Q: The target is a glutaredoxin domain-containing protein from Chaetocerotophycidae: MKYAAIATIAIASIAGAAAFTSGKQFSRQSVALNSSAADFVQAEIAANDVVVFSKSYCPFCKKTKDLFDDLKVTPTIYELNQMDDGADIQDALLELSGQKTVPNVYIKGEHIGGNDACQAAAKDGSLQSKLGL

The starting binder is a nanobody: QVQLQESGGGLVQPGGSLRLSCSASGSNFIVNSMGWYRQALGKQRELVANINTDGRTVYIDSVKGRFTISRDNAKNMVYLQMNSLKPEDTAVYFCNAAISLDIKTGIPQRYWGQGTQVTVSS

Predicted starting complex, target first:
């Protein structure tokens, strides 16, 4: 888990002073981020081989899901538009990856990107290599 | 609908131990991941530990070596064994789970329990 690295890239804000403890970096303060959502995103990325953050109405999200289905890979999928804290999760993804858009794809802890990135990686074989196919 | 229910909180002296339990109940669901979050008075809710269906675990640094998360998939239970408790561990502990209600089309949603108080005080 890379809490410390991710917390370090978050914009220091009003909540930061209250969260620091001697020598620990389990969470860095960002008042704009729900710490529960940021923690959830990082835990799921660390614990699952393929995670797709998606919106159910998004055509590019469908293309990405179809790509993984064609590869016989079943990702862990979160439909942010159907989750009470979906907007907070999307904000956490922006802070973590630099990408606010969906689909937002992680493979074995590595940020891959959106549909264009996944399709390009599949075309040149690197996506399959990352998946161990 | 799925309901999460915590138990096992209470008052304990520093250095003591508690075991939290959380059950997921309902019909026709799959539990994708389960975990524990805590919220101390005046603080934001924070992750403590999480465990996925494959048994992979994540802990925050402040509890590593003292807390152990485990799950019983047959019973849809998650447990948090808390050893060497410190006053800083005082918080309301919430069970959280990512649960799919429909196996065929189900996308996991996050569900929360009502919380159980843990107080570490001499």
């Amino acid at each position: 888990m890379k809490y410390a690295a991710i917390a370090t890239i978050a914009i220091a804000s009003i909540a930061g002073a209250a969260a620091f403890t001697s020598g620990k970096q389990f969470s860095r303060q960002s008042v704009a981020l729900n710490s529960s959502a940021a923690d959830f995103v990082q835990a799921e990325i660390a614990a699952n081989d393929v995670v797709v953050f998606s919106k159910s109405y998004c055509p590019f999200c469908k293309k990405t899901k179809d790509l993984f289905d064609d590869l016989k890979v079943t990702p862990t999928i979160y439909e942010l538009n159907q989750m009470d804290d979906g907007a907070d999760i999307q904000d956490a993804l922006l802070e973590l990856s630099g990408q606010k858009t969906v689909p937002n794809v992680y493979i074995k802890g590595e940020h891959i990107g959106g549909n264009d990135a996944c399709q390009a990686a599949a075309k040149d074989g690197s996506l399959q290599s990352k998946l161990g196919l | 609908q799925v309901q999460l229910q915590e138990s096992g909180g209470g008052l304990v002296q520093p250095g003591g131990s508690l075991r939290l339990s959380c059950s997921a109940s309902g019909s026709n669901f799959i539990v994708n991941s389960m975990g524990w979050y805590r919220q101390a008075l005046g603080k934001q809710r924070e992750l403590v530990a999480n465990i996925n269906t494959d048994g992979r675990t994540v802990y925050i640094d402040s509890v590593k070596g003292r807390f152990t998360i485990s799950r019983d998939n047959a019973k849809n239970m998650v447990y948090l064994q808390m050893n060497s408790l410190k006053p800083e561990d005082t918080a309301v502990y919430f069970c959280n789970a990512a649960i799919s209600l429909d196996i065929k089309t189900g996308i996991p949603q996050r569900y929360w329990g009502q919380g159980t108080q843990v107080t570490v005080s001499s």

How does it sit?

A: All structures and outcomes here are a structural model's predictions, plausible but untested. With each chain numbered sequentially, the binder's framework, CDR1 and CDR2 follow the target helix from Ser35 to Ala47. CDR3 covers target Phe40, Tyr78 and Met83. Salt bridges join binder Arg56 to target Asp49, and binder Arg110 to target Asp85.

Q: Binder Thr57 in CDR2 and Thr105 in CDR3 have no steady target contacts. Tighter or looser after T57P/T105R?

A: Predicted tighter, making this the best design so far. Neither new residue makes steady contact, but the pose shifts, bringing binder Val58 against target Ala46 and binder Ile107 against target Gln82. Either mutation could be responsible.

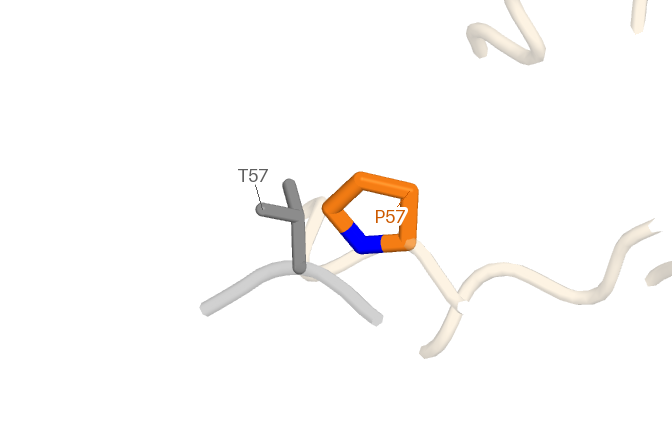
T57P, old side chain gray and new orange, with no target residues (blue elsewhere) near enough to draw. Each close-up shows one of several predicted models, with close polar atoms joined by dashes; the text follows the consensus of the predictions, so the two can differ.

Q: Binder Pro108 in CDR3 rests on target Tyr78. Imagine adding only P108E: how would affinity compare?

A: Much lower, in the prediction, and no reliable pose emerges. Glutamate may loosen the loop and be repelled by this acidic surface.

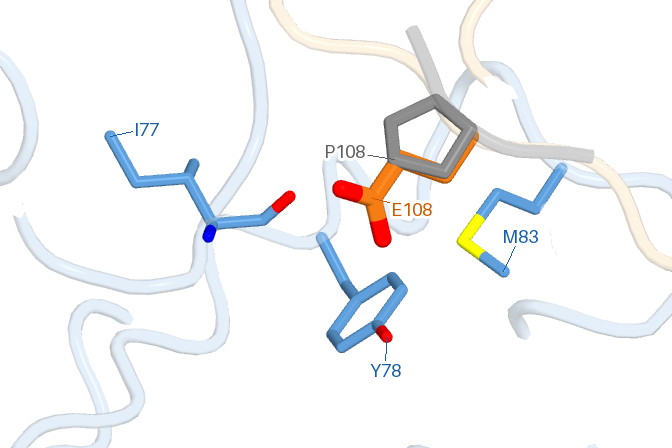
P108E on the earlier pose, beside target Ile77, Tyr78 and Met83.

Q: In CDR3, Ala98 touches target Phe40 and Tyr78, while binder Tyr111 has no steady partner. Should A98N/Y111R improve things?

A: No, expect a steep decline, with no dependable pose. Polar asparagine may suit those aromatic rings poorly, though its effect isn't isolated.

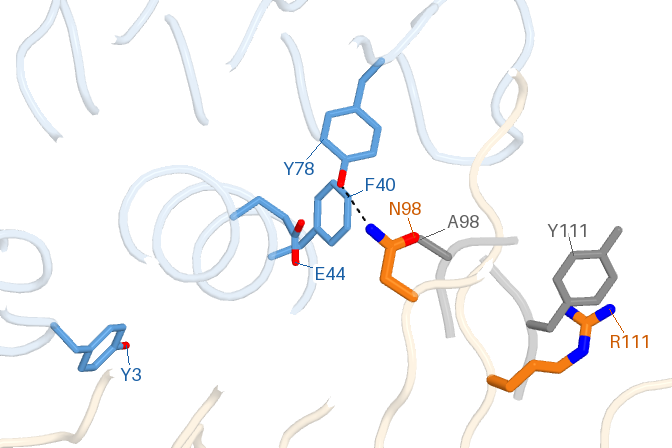
A98N/Y111R, with target Phe40, Glu44 and Tyr78.

Q: Ser33 in CDR1 hydrogen-bonds to target Glu44, and Ile107 in CDR3 lies against target Glu79 and Gln82. Would S33R/I107A bind weaker or stronger?

A: Much weaker, the model predicts, and its placement is uncertain. Arginine may crowd the helix, or alanine may give up useful packing.

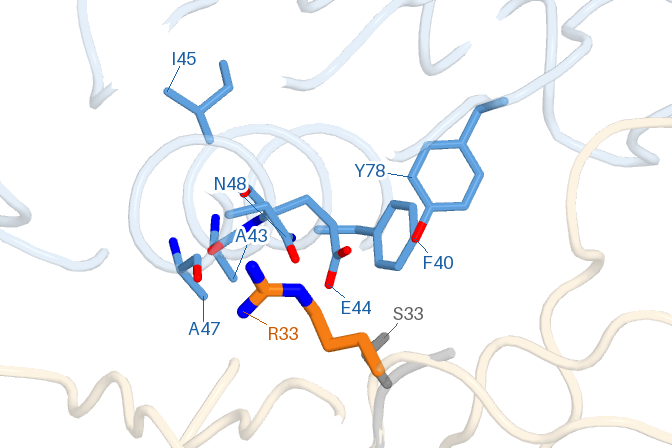
S33R on the earlier pose, near target Phe40, Glu44 and Ala47.

Q: Arg110 in CDR3 hydrogen-bonds to target Ser36, touches Phe40 and pairs with Asp85. True or false: R110T weakens binding.

A: True, as predicted, and no clear pose remains. Short, neutral threonine cannot keep the salt bridge, which probably matters.

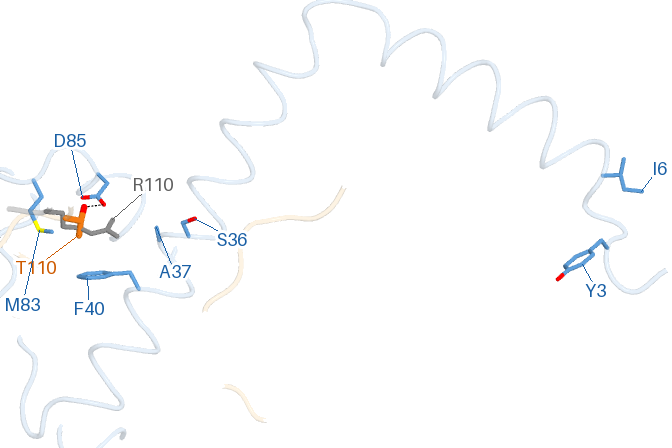
R110T, with target Ser36, Phe40 and Asp85.

Q: Asp54 in CDR2 has no lasting target contact. Tighter or looser after D54E?

A: Modelled as tighter, so D54E is carried forward. The pose shifts, but the longer acid also finds no steady partner, leaving the gain unexplained.

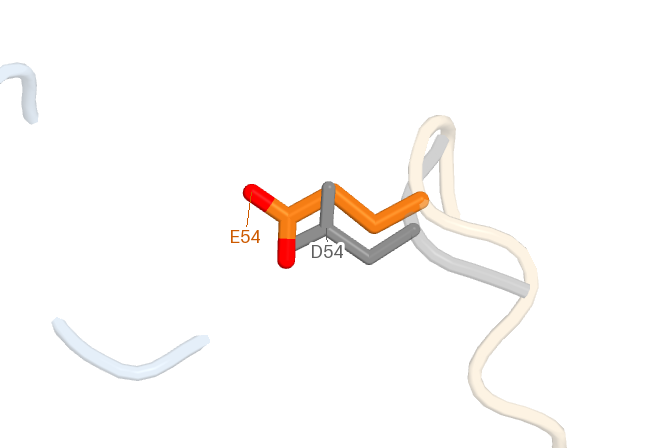
D54E, with no target residue close enough to show.

Q: Binder Arg110 now touches target Phe40 and Met83, still pairing with Asp85. Suppose the only change is R110K: how does affinity compare?

A: Predicted affinity is far lower, without a trustworthy pose. Lysine keeps the charge, so arginine's reach and flat guanidinium group seem important too.

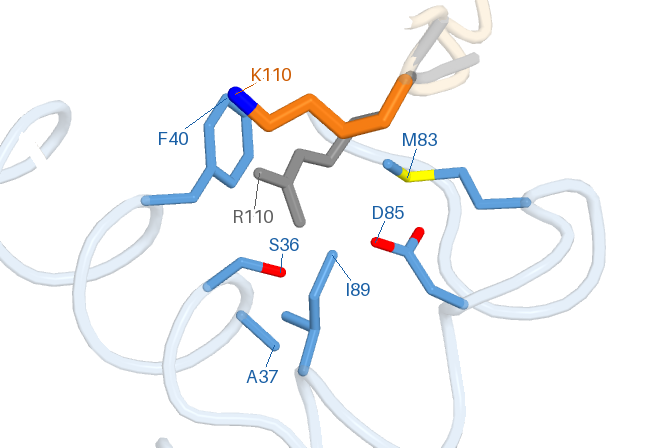
R110K on the earlier pose, near target Phe40, Met83 and Asp85.

Q: Asn52 in CDR2 sits against target Ala47, hydrogen-bonding to its backbone and to target Asn48. Should we expect N52R to help?

A: No, expect a large loss. The model cannot place this variant reliably; arginine is probably too long for those close hydrogen bonds.

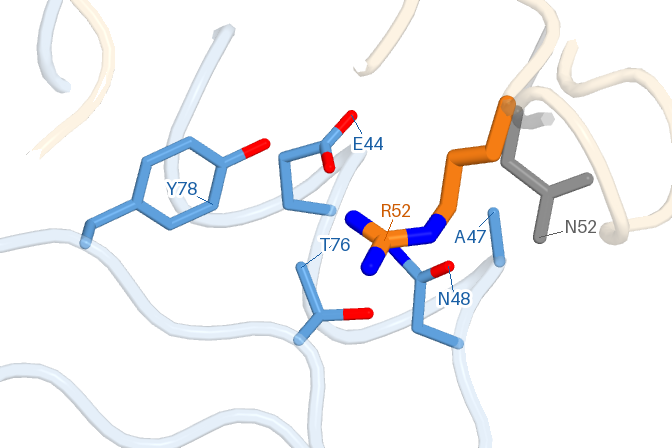
N52R on the earlier pose, near target Glu44, Ala47 and Asn48.

Q: Arg56 in CDR2 bonds to the target's Ala47 backbone and Asp49, while binder Ala98 touches target Phe40. Is R56P/A98G weaker or stronger?

A: Far weaker by prediction, with no settled pose. Proline can make neither of arginine's bonds and glycine removes a packing methyl group, so both could contribute.

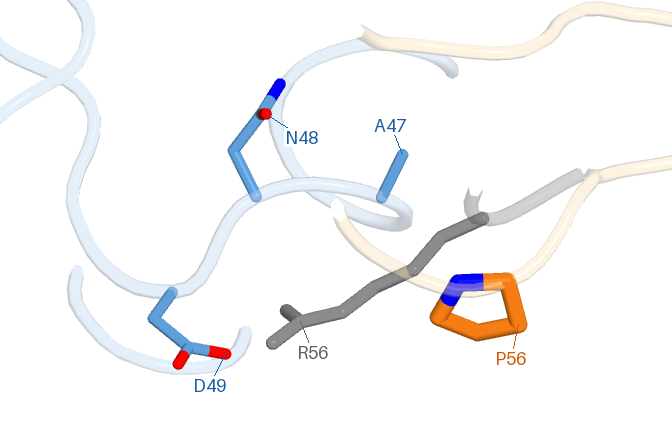
R56P on the earlier pose, beside target Ala47, Asn48 and Asp49.

Q: Back to binder Arg110, against target Phe40, Met83 and Asp85. True or false: R110W binds less well.

A: True, and the predicted drop is large. No convincing pose appears. Tryptophan offers packing surface, but presumably cannot make up for the salt bridge.

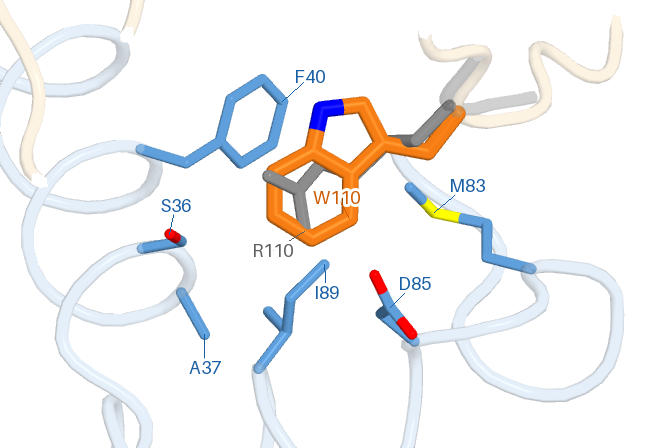
R110W, with target Phe40, Met83 and Asp85.

Q: Lys104 in CDR3 makes no steady target contact. Tighter or looser after K104R?

A: Much tighter in the model, and this becomes the best design so far. Arg104 has no steady partner either, but the pose shifts. Binder Ile107 trades packing against target Glu79 and Gln82 for packing against Tyr78 and backbone hydrogen bonds with Ile77 and Glu79. This strand-like pairing may explain the gain, although binder Ala98 leaves target Phe40.

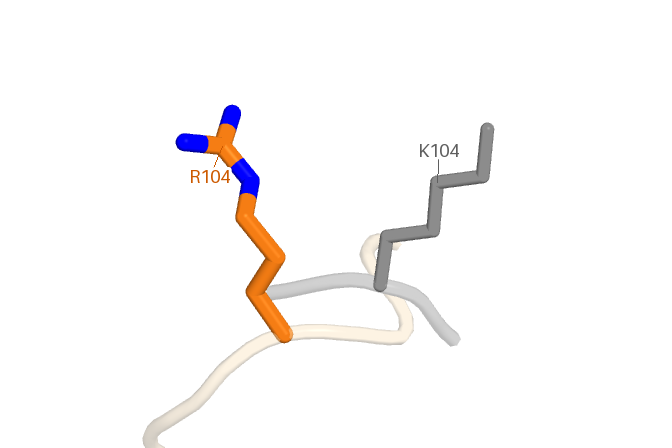
K104R, with no target residue within drawing range.

Q: Binder Ser33 still bonds to target Glu44, and binder Pro108 now leans on target Gln82. Imagine S33N/P108Y: where does affinity go?

A: Sharply down, as computed. Asn33 keeps the bond, and Tyr108 contacts target Thr76, Tyr78 and the Ile77 backbone. But the binder moves, and CDR2 loses bonds to target Glu44, Asn48 and Asp49, probably outweighing the additions.

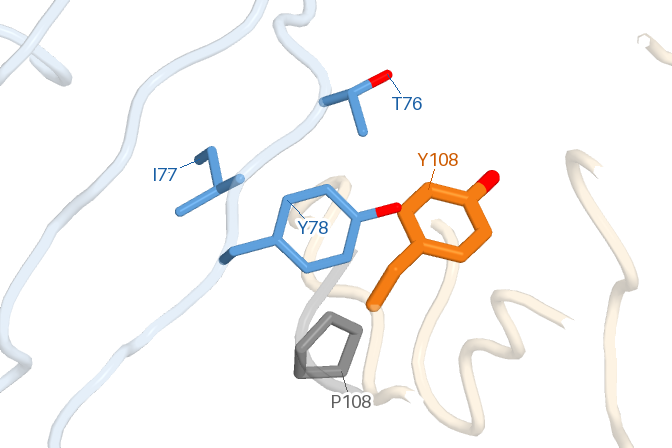
P108Y, with the old binder on the new pose, near target Thr76, Ile77 and Tyr78.

Q: Binder Asn52 holds target Ala47 and Asn48. Would N52Q be an improvement?

A: No, expect a major decline, with the pose unresolved. Glutamine keeps the amide but adds a carbon, suggesting that length is critical here.

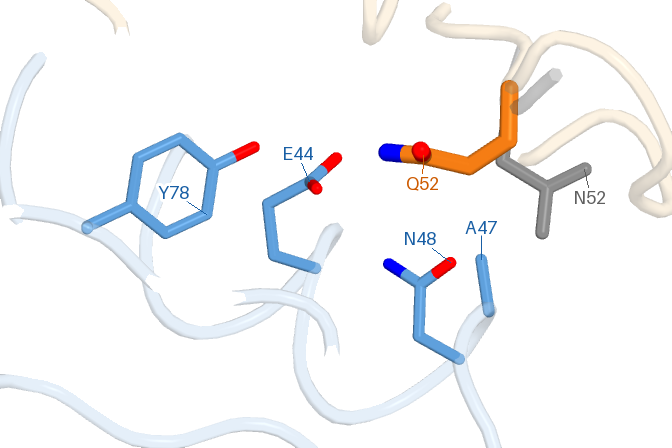
N52Q on the earlier pose, beside target Ala47 and Asn48.

Q: S33T/R105T changes the serine bonded to target Glu44 and reverts binder Arg105, which lacks steady contacts. Weaker or stronger?

A: Weaker is the prediction. Thr33 keeps the bond, but the pose shifts: despite some new CDR3 contacts, binder Asn50 and Ile107 lose hydrogen bonds to target Glu44 and Ile77, respectively. Those losses may be the cause, through either mutation.

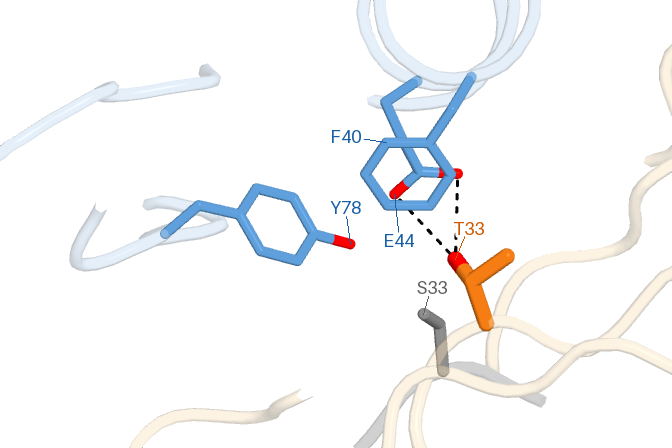
S33T, with target Phe40, Glu44 and Tyr78.

Q: Binder Ser33 meets target Glu44, and binder Ile107 runs along target Ile77 to Glu79. True or false: S33R/I107M weakens binding.

A: True, by a wide predicted margin, with no credible pose. Both steps containing S33R fare badly, which suggests crowding, but both also replace Ile107.

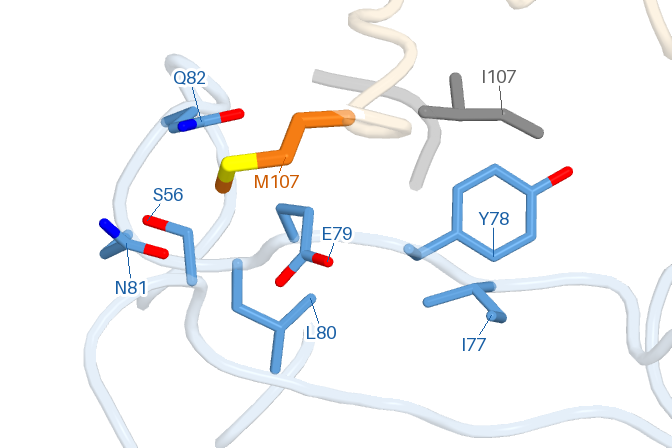
I107M on the earlier pose, near target Ile77, Tyr78 and Glu79.

Q: Gly106 in CDR3 only grazes target Ile77 and Glu79. Tighter or looser after G106N?

A: Far looser, as modelled. Asn106 hydrogen-bonds to target Thr76 and the Ile77 backbone, but CDR2 loses bonds to target Glu44, Asn48 and Asp49. The new contacts seem to come at the expense of the helix grip.

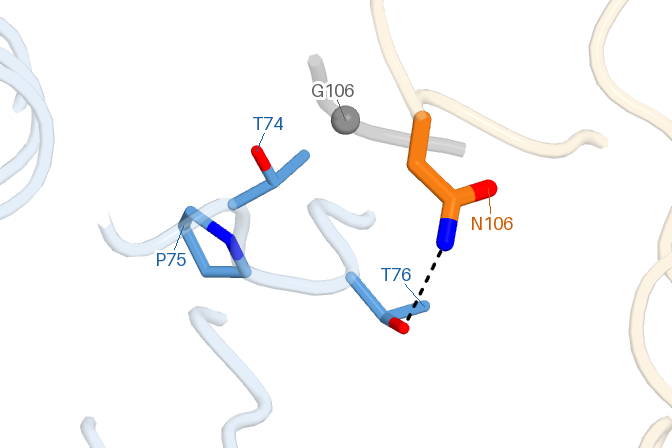
G106N, with the old binder on the new pose, near target Thr74, Pro75 and Thr76.

Q: Binder Pro108 touches target Gln82. Picture P108Q alone: how does affinity compare?

A: Expected affinity is much lower. In a shifted pose, Gln108 meets target Tyr78 and bonds to the Ile77 backbone. Those contacts don't explain the loss; proline's rigidity may be what is missing.

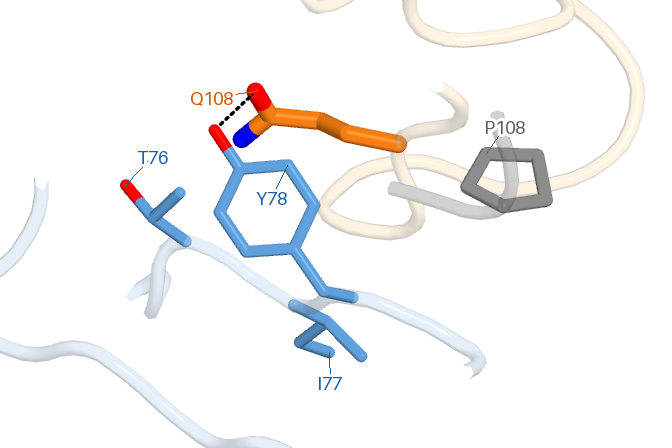
P108Q, with the old binder on the new pose, beside target Thr76, Ile77 and Tyr78.

Q: With binder Asn52 bonded to target Ala47 and Asn48, and binder Pro108 on target Gln82, should N52I/P108S help?

A: No, expect a heavy decline. Ile52 touches target Ala47 but makes neither hydrogen bond, while Ser108 meets target Ile77 and Tyr78. The pose shifts and binder Arg56 loses both its bonds. A weakened CDR2 grip is a likely cause, though the mutations can't be separated.

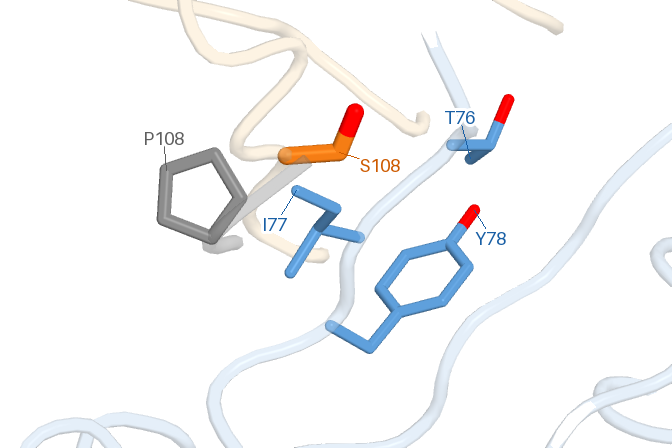
P108S, with the old binder on the new pose, near target Thr76, Ile77 and Tyr78.

Q: Which design comes out best overall?

A: The one carrying D54E/T57P/K104R/T105R, predicted to bind far better than the start, in a well-defined pose: QVQLQESGGGLVQPGGSLRLSCSASGSNFIVNSMGWYRQALGKQRELVANINTEGRPVYIDSVKGRFTISRDNAKNMVYLQMNSLKPEDTAVYFCNAAISLDIRRGIPQRYWGQGTQVTVSS

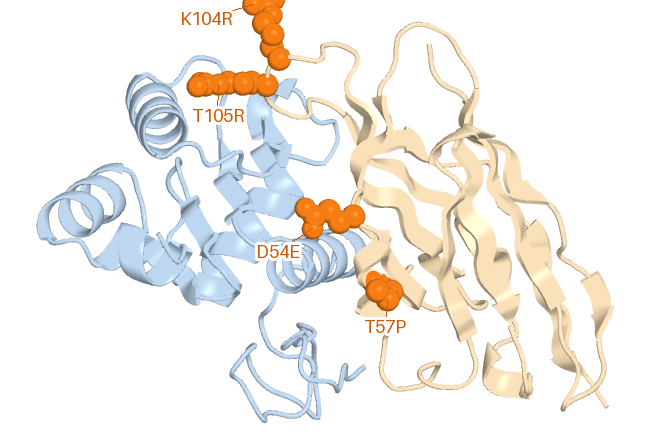
The final complex, target pale blue and binder pale orange, with mutated side chains as orange spheres.

Q: So what does this target want from a binder?

A: Along the target helix, the predictions favor compact polar side chains: binder Ser33 and Asn50 for target Glu44, and binder Asn52 for target Ala47 and Asn48. The framework adds contacts with target Ser35, Ser36 and Asp39. Binder Arg56 and Arg110 meet target Asp49 and Asp85, and at 110 even lysine falls short. In CDR3, they favor a small Ala98 beside target Tyr78, and Gly106 and Pro108 flanking an Ile107 whose backbone pairs with target Ile77 and Glu79.

They disfavor longer side chains at binder position 52, replacing Pro108, and new CDR3 contacts that cost CDR2 its bonds. The predicted gains all come from loop positions without steady target contacts, perhaps by adjusting how the contacting residues sit.